Side-chain substitutions in a minibinder against PhaE

The starting design is an 80-residue, three-helix minibinder modelled against the poly(R)-hydroxyalkanoic acid synthase subunit PhaE from an unclassified Nostoc.

Target sequence, possibly one domain of the protein: MGTQQQTCEINQLLKTFDALIQLSQASFDYQLVLTDIWIKAFSELTRELASYEAKGETIEDWRQFLEVWSNIFDREFYI

Starting binder: SSFLEVLLNPESPTQEAFVESLFAVTTAKFYQAQLIRAKANGADKEEVDAALEFVSQFRRDNAREIERLLDQLEEEEKQQ

Co-folded model of the target and the binder:
């Protein structure tokens, strides 16, 4: 990991992220919605994991975990 | 469960990178949804389309990174 802040390509990426951040930060409401989504998604994730444990199963596969996470988050925000 | 614990306290650089990429993709999906809604509601088309293009590329790049990190996580577990 050399000096990352000095590359022209990284500066262009940071400017693009800054534009995205400015768009999302133009409204305080987007930050509240994002926070609400994370809270609900973690609550659902905890409930789903508890359901697996109640069946005597565990999620042992990183790919299965990714699928469960993605399904919960997509459902919670209608993505 | 152990996966919830990894989200809060990753134990390896590979786990940390996976968690970071997972949060980044999830946040990007949220912003993409907001951009699509803003466009449908009459926001400036040129600015929104440019941001949508960037977010789409960001999601593709991070999806490739997540796939690579999953392969690496699985390989590291075999070595344990």
């Amino acid at each position: 990991m050399g000096t990352q802040q000095q590359t022209c390509e990284i500066n262009q990426l940071l400017k693009t992220f800054d534009a995205l951040i400015q768009l999302s930060q133009a409204s305080f409401d987007y930050q509240l919605v994002l926070t609400d989504i994370w809270i609900k998604a973690f609550s659902e994730l905890t409930r789903e994991l508890a359901s697996y444990e109640a069946k005597g199963e565990t999620i042992e596969d990183w790919r299965q975990f990714l699928e469960v996470w993605s399904n919960i988050f997509d459902r919670e925000f209608y993505i | 469960s152990s996966f919830l614990e990894v989200l809060l306290n990753p134990e390896s650089p590979t786990q940390e990178a996976f968690v970071e990429s997972l949060f980044a993709v999830t946040t990007a999906k949220f912003y993409q949804a907001q951009l699509i809604r803003a466009k449908a509601n009459g926001a400036d088309k040129e600015e929104v389309d440019a941001a949508l293009e960037f977010v789409s590329q960001f999601r593709r790049d991070n999806a490739r990174e997540i796939e690579r990190l999953l392969d690496q996580l699985e390989e590291e577990e075999k070595q344990q």

The binder's first two helices cover a hydrophobic surface that includes target W38, F42, F65 and W69. All three helices meet target W62, and acidic residues on the third pair with target R63. Every structure and outcome here is computed, and none rests on a binding measurement. Each step alters the binder, starting from the best design so far, and is compared with that design.

The first step combines T27→N and F30→L in helix 2, where T27 grazes target W38 and F30 lies against target L34 and F77. The pair is predicted to improve binding and is kept. The binder shifts, L30 retains those partners, and N27 packs against target W38 and hydrogen bonds to it. That bond may help, though neither substitution is tested alone.

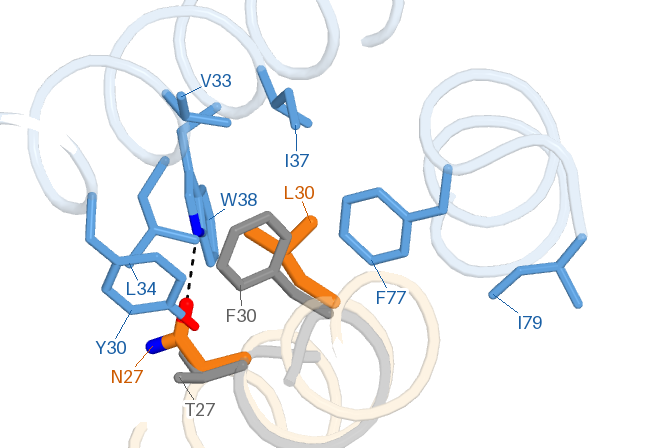
T27→N and F30→L near target L34, W38 and F77, with old side chains in gray, new ones in orange and target residues in blue. Each close-up shows one of several predicted models, with close polar atoms joined by dashes; the text counts only contacts that most of the models share.

Next come F3→I and K29→I. F3 nestles against target residues I59 to W62 and F65, while K29 forms a salt bridge with target D74 and touches target F77. The change is expected to reduce affinity sharply, and no reliable complex emerges. Losing the ring, the charge or both could be responsible.

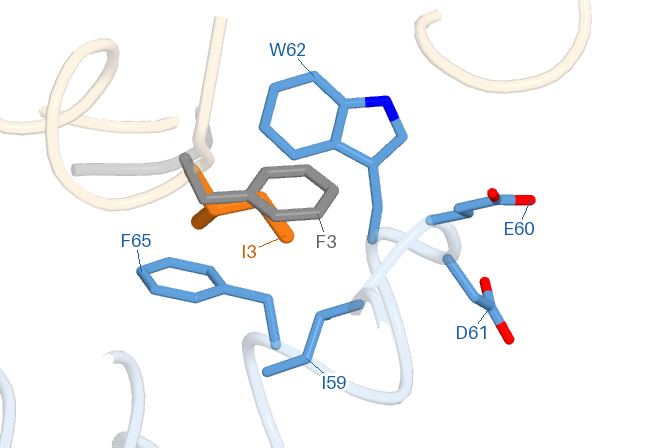
F3→I beside target I59, W62 and F65, with the variant overlaid on the earlier pose.

L7→F is paired with Y31→R. L7 contacts target F42, F65 and W69, whereas Y31 only brushes target Y30. This step is predicted to impair binding. F7 additionally reaches target L45, but binder F23 loses target W69, and binder T26 and K29 lose target F77. The larger ring may disturb neighbouring packing.

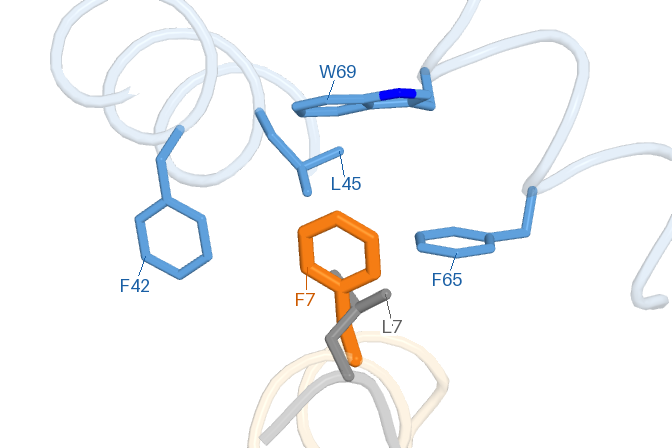
L7→F among target F42, L45, F65 and W69.

F18→Y and E77→Y alter two neighbours of target W62: F18 packs against it and target F65, and E77 hydrogen bonds to it. The pair is expected to reduce affinity greatly. With no dependable pose the cause is uncertain, although a hydroxyl at position 18 may be costly in such nonpolar surroundings.

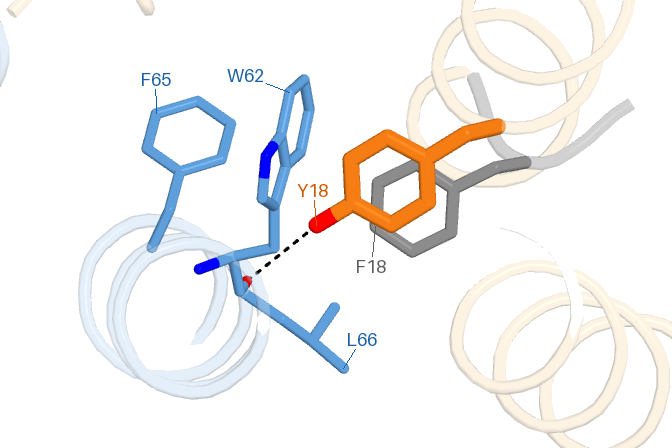
F18→Y near target W62, F65 and L66.

N27→K and L30→M replace the hydrogen-bond partner of target W38 and the leucine against target L34 and F77. Together they are predicted to impair binding. M30 extends to target I37 and W38 and makes a backbone hydrogen bond with target Y30, but K27 only packs against W38. The lost bond to W38 may outweigh these additions.

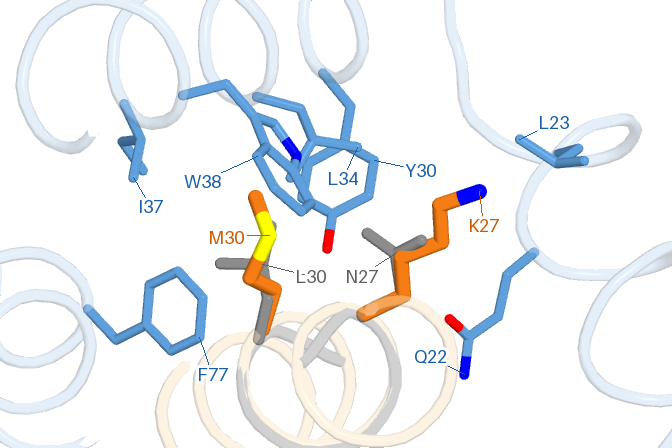
N27→K and L30→M near target L34, I37 and W38, with the old binder overlaid on the new pose.

L30→F restores the original ring beside target L34 and F77, while E77→A removes the group that hydrogen bonds to target W62. Predicted affinity is essentially unchanged, and the pair is not adopted. F30 adds target Y30, V33 and I37, while binder E74 loses its salt bridge to target R63. Gains and losses may cancel, or neither may matter much.

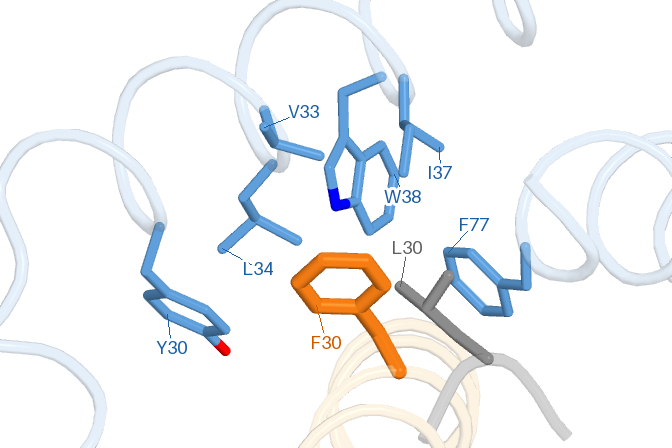
L30→F beside target Y30, L34, I37 and F77.

The same L30→F is then combined with L22→F, at a leucine resting on target W69. This combination is predicted to impair binding severely. F22 also reaches target W38 and L66, but the binder shifts, binder L7 leaves target W69, and binder F18 leaves target F65. Since F30 was tolerated in the previous step, excess bulk at position 22 is the likelier cause.

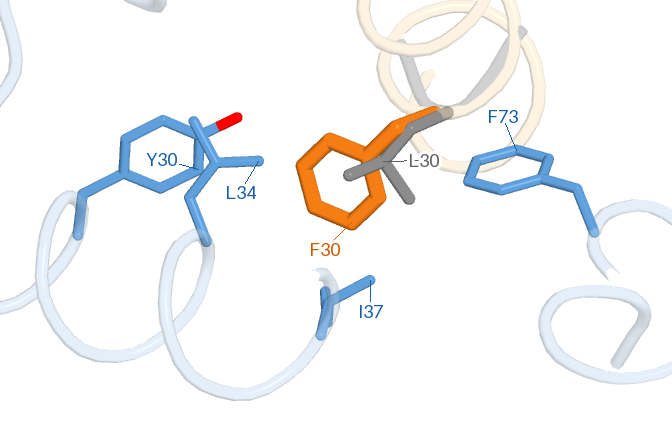
L30→F near target Y30, L34, I37 and F73, with the old binder overlaid on the new pose.

F3→Y adds a hydroxyl to the ring beside the target's I59 to D61 loop, and N27→D puts a charge on the partner of target W38. The step is expected to enhance affinity, and both substitutions are carried forward. Y3 keeps most of the ring's packing and hydrogen bonds to the backbone of target E60 and D61, while D27 still bonds to W38. Anchoring the loop plausibly outweighs the contacts lost by binder L7, Q15 and F18.

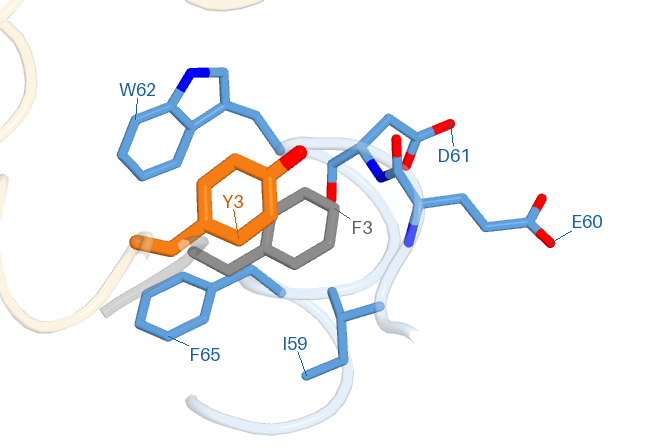
F3→Y beside target I59, E60, D61, W62 and F65.

F18→I and L73→M both change residues that lean on target W62. A large drop in affinity is predicted. Both replacements still touch W62, but binder E77 loses its bond to it and binder T26 loses target F77. These contacts explain the size of the drop poorly, though the original shapes may fit the tryptophan better.

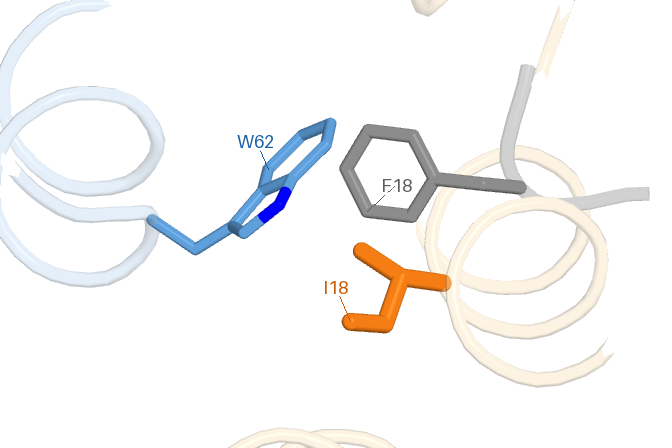
F18→I beside target W62.

D27→A and E77→K replace the acids that hydrogen bond to target W38 and W62, respectively. They are predicted to impair binding heavily. The binder moves, A27 barely reaches W38, and K77 bonds to the backbone of target E60 instead of W62. Losing both tryptophan bonds, or reversing a charge near target R63, could be the reason.

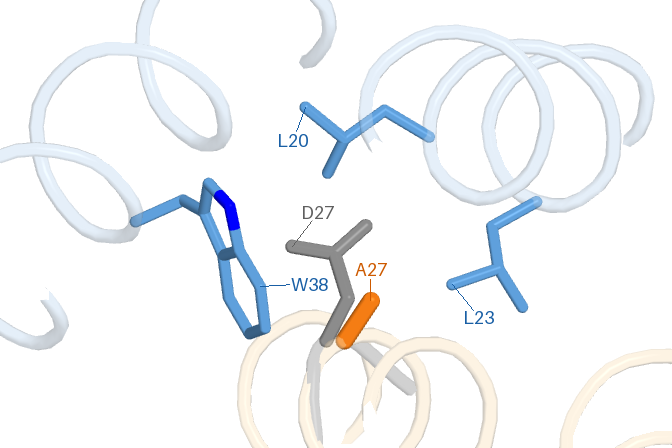
D27→A near target L20, L23 and W38, with the old binder overlaid on the new pose.

Y3→L replaces the tyrosine bonded to the target loop, and S56→A changes a residue with no lasting target contact. The pair is expected to reduce affinity substantially. In a shifted pose, L3 touches target L49, I59 and F65 but loses W62 and the backbone bonds. Position 56 remains out of contact, so suspicion falls mainly on the missing tyrosine.

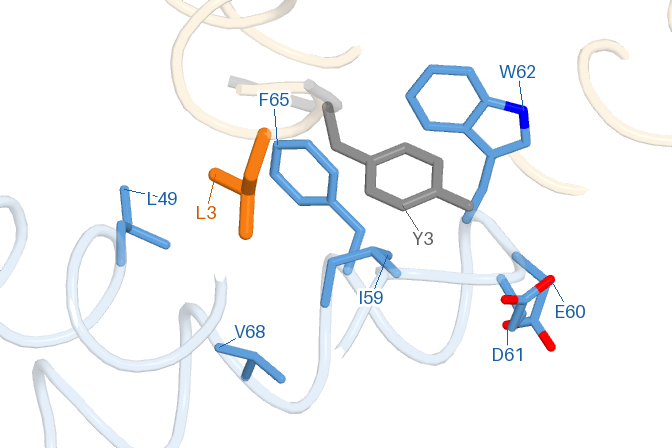
Y3→L near target L49, I59, W62 and F65.

In the step R37→I with E74→D, the arginine only skims target F77 and Y78, while the glutamate forms a salt bridge with target R63. The result is predicted to impair binding. The pose shifts, I37 makes no steady contact, and D74 scarcely reaches R63. Aspartate keeps the charge but is probably too short for the bridge.

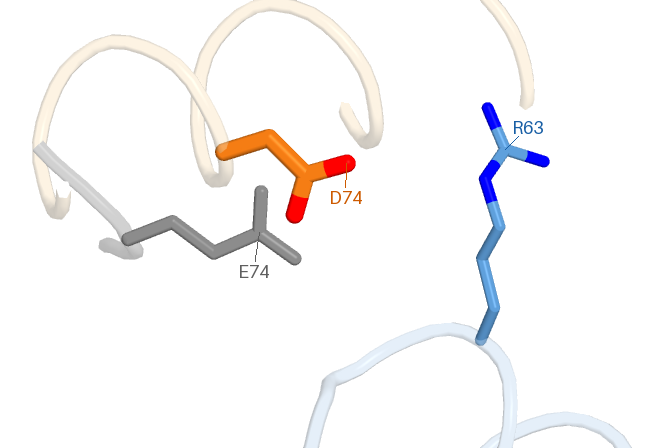
E74→D beside target R63.

Y3→L returns with E77→R, altering the partners of the target loop backbone and of target W62. This too is expected to reduce affinity greatly. The binder shifts, L3 packs against target I59, W62 and F65 without hydrogen bonding, and R77 finds no stable partner. Packing alone seems a poor replacement for these polar contacts.

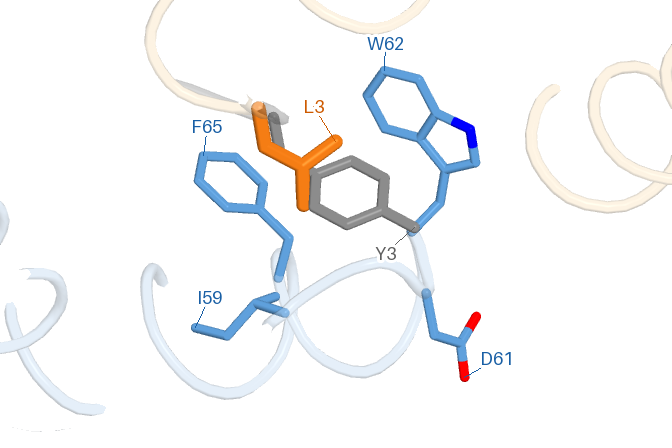
Y3→L near target I59, D61, W62 and F65, with the old binder overlaid on the new pose.

Q34→F changes a residue lying against target Y30 and L34, and A43→I changes a binder loop residue with no steady target contact. The pair is predicted to impair binding severely, leaving no trustworthy pose. Crowding at the interface or strain in the loop is possible, but there are no contacts to decide between them.

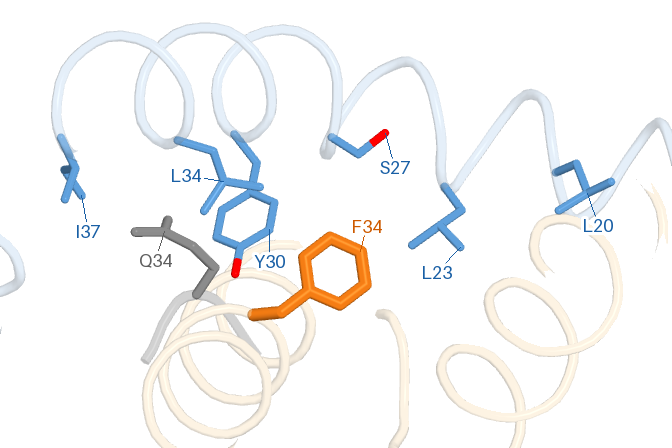
Q34→F near target Y30, L34 and I37.

V6→I and A33→V enlarge two small side chains. V6 touches target W62, and A33 has no regular partner. The step is expected to enhance affinity and becomes the best design so far. I6 stays on W62, V33 reaches target I79, and binder L7 regains target F42. Modest hydrophobic growth probably fills spare room at the edges of the interface.

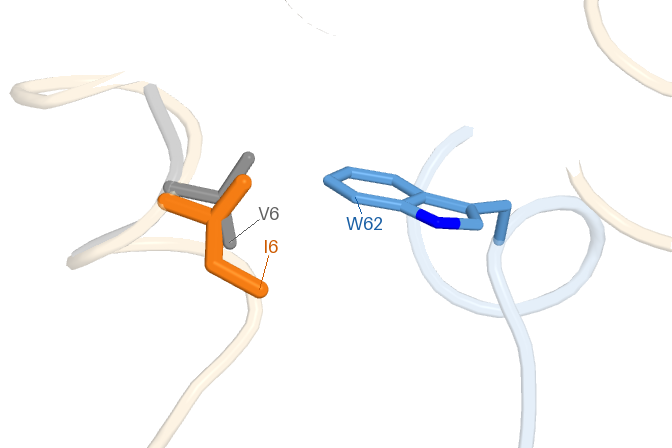
V6→I beside target W62.

L73→N and E77→D alter the leucine that packs against target W62 and the glutamate that bonds to it. A steep loss of affinity is predicted, with no convincing pose. Asparagine likely gives up nonpolar packing, and both replacements favor a helix less than the residues they displace.

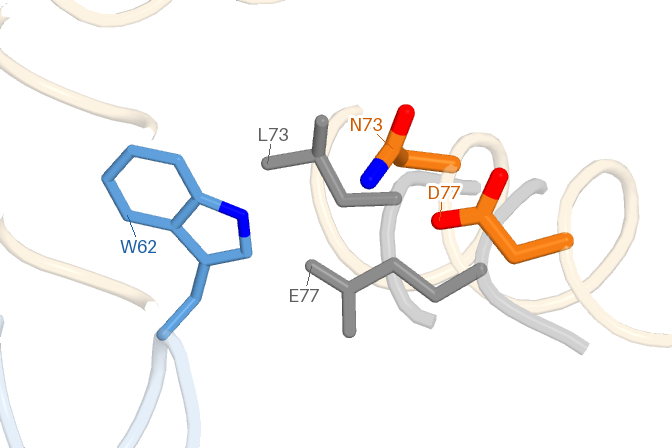
L73→N and E77→D beside target W62, with the variant overlaid on the earlier pose.

Y3→L is now joined by L22→I, changing the tyrosine at the target loop and the leucine on target W69. The pair is predicted to impair binding strongly. L3 again lacks the backbone bond. I22 keeps W69 and adds target F65 and L66, but the binder shifts, and its L7 and T26 lose packing against W69. Branching near the backbone at position 22 may contribute, although every variant containing L3 fares poorly.

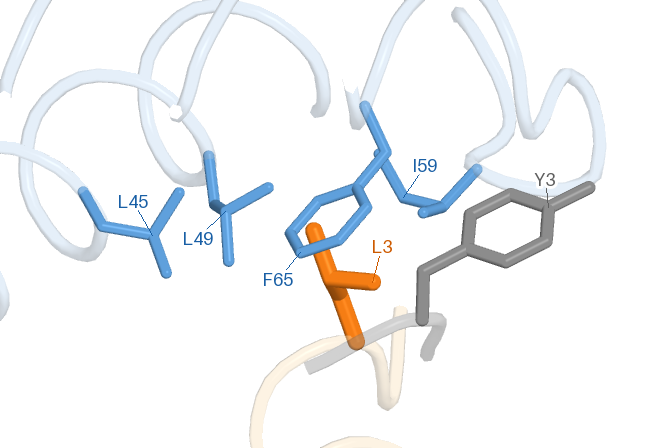
Y3→L near target L49, I59 and F65, with the old binder overlaid on the new pose.

The best design overall carries F3→Y, V6→I, T27→D (by way of asparagine), F30→L and A33→V. It has a confidently modelled interface and is predicted to bind far better than the starting design.

Final binder: SSYLEILLNPESPTQEAFVESLFAVTDAKLYQVQLIRAKANGADKEEVDAALEFVSQFRRDNAREIERLLDQLEEEEKQQ

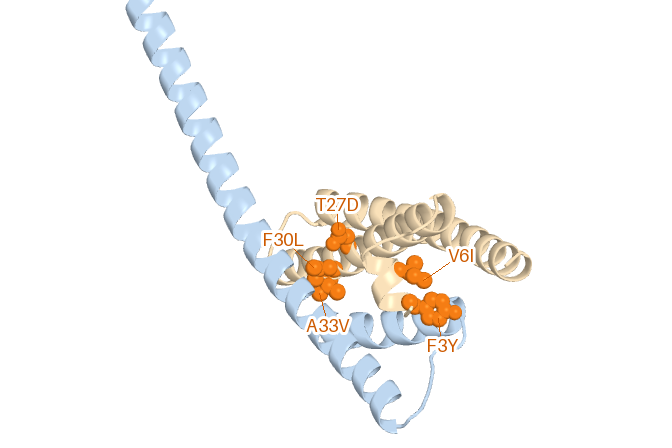
The final complex, with the target in pale blue, the binder in pale orange and side chains that differ from the start as orange spheres.

Because substitutions come in pairs, preferences at single positions are inferences. The predictions favor a close-fitting hydrophobic face: binder I6, F18, L70 and L73 around target W62, and binder L7, L22, F23 and T26 around target W69. At the other end, they favor leucine at binder position 30, where phenylalanine can also be tolerated, and a small hydrophobic residue at 33 to meet target I79.

They also favor well-placed polar groups: tyrosine at binder position 3 for the target loop backbone, aspartate or asparagine at 27 for target W38, lysine at 29 for target D74, and acids at 67, 71 and 74 for target R63, with glutamate's reach at 74. Binder E77 bonds to target W62, though it may be dispensable. The predictions argue against aliphatic residues at position 3, larger rings at 7, 22 or 34, replacing F18 or L73, and positive charge at 27 or 77. Extra contacts appear to help only when the existing packing largely survives.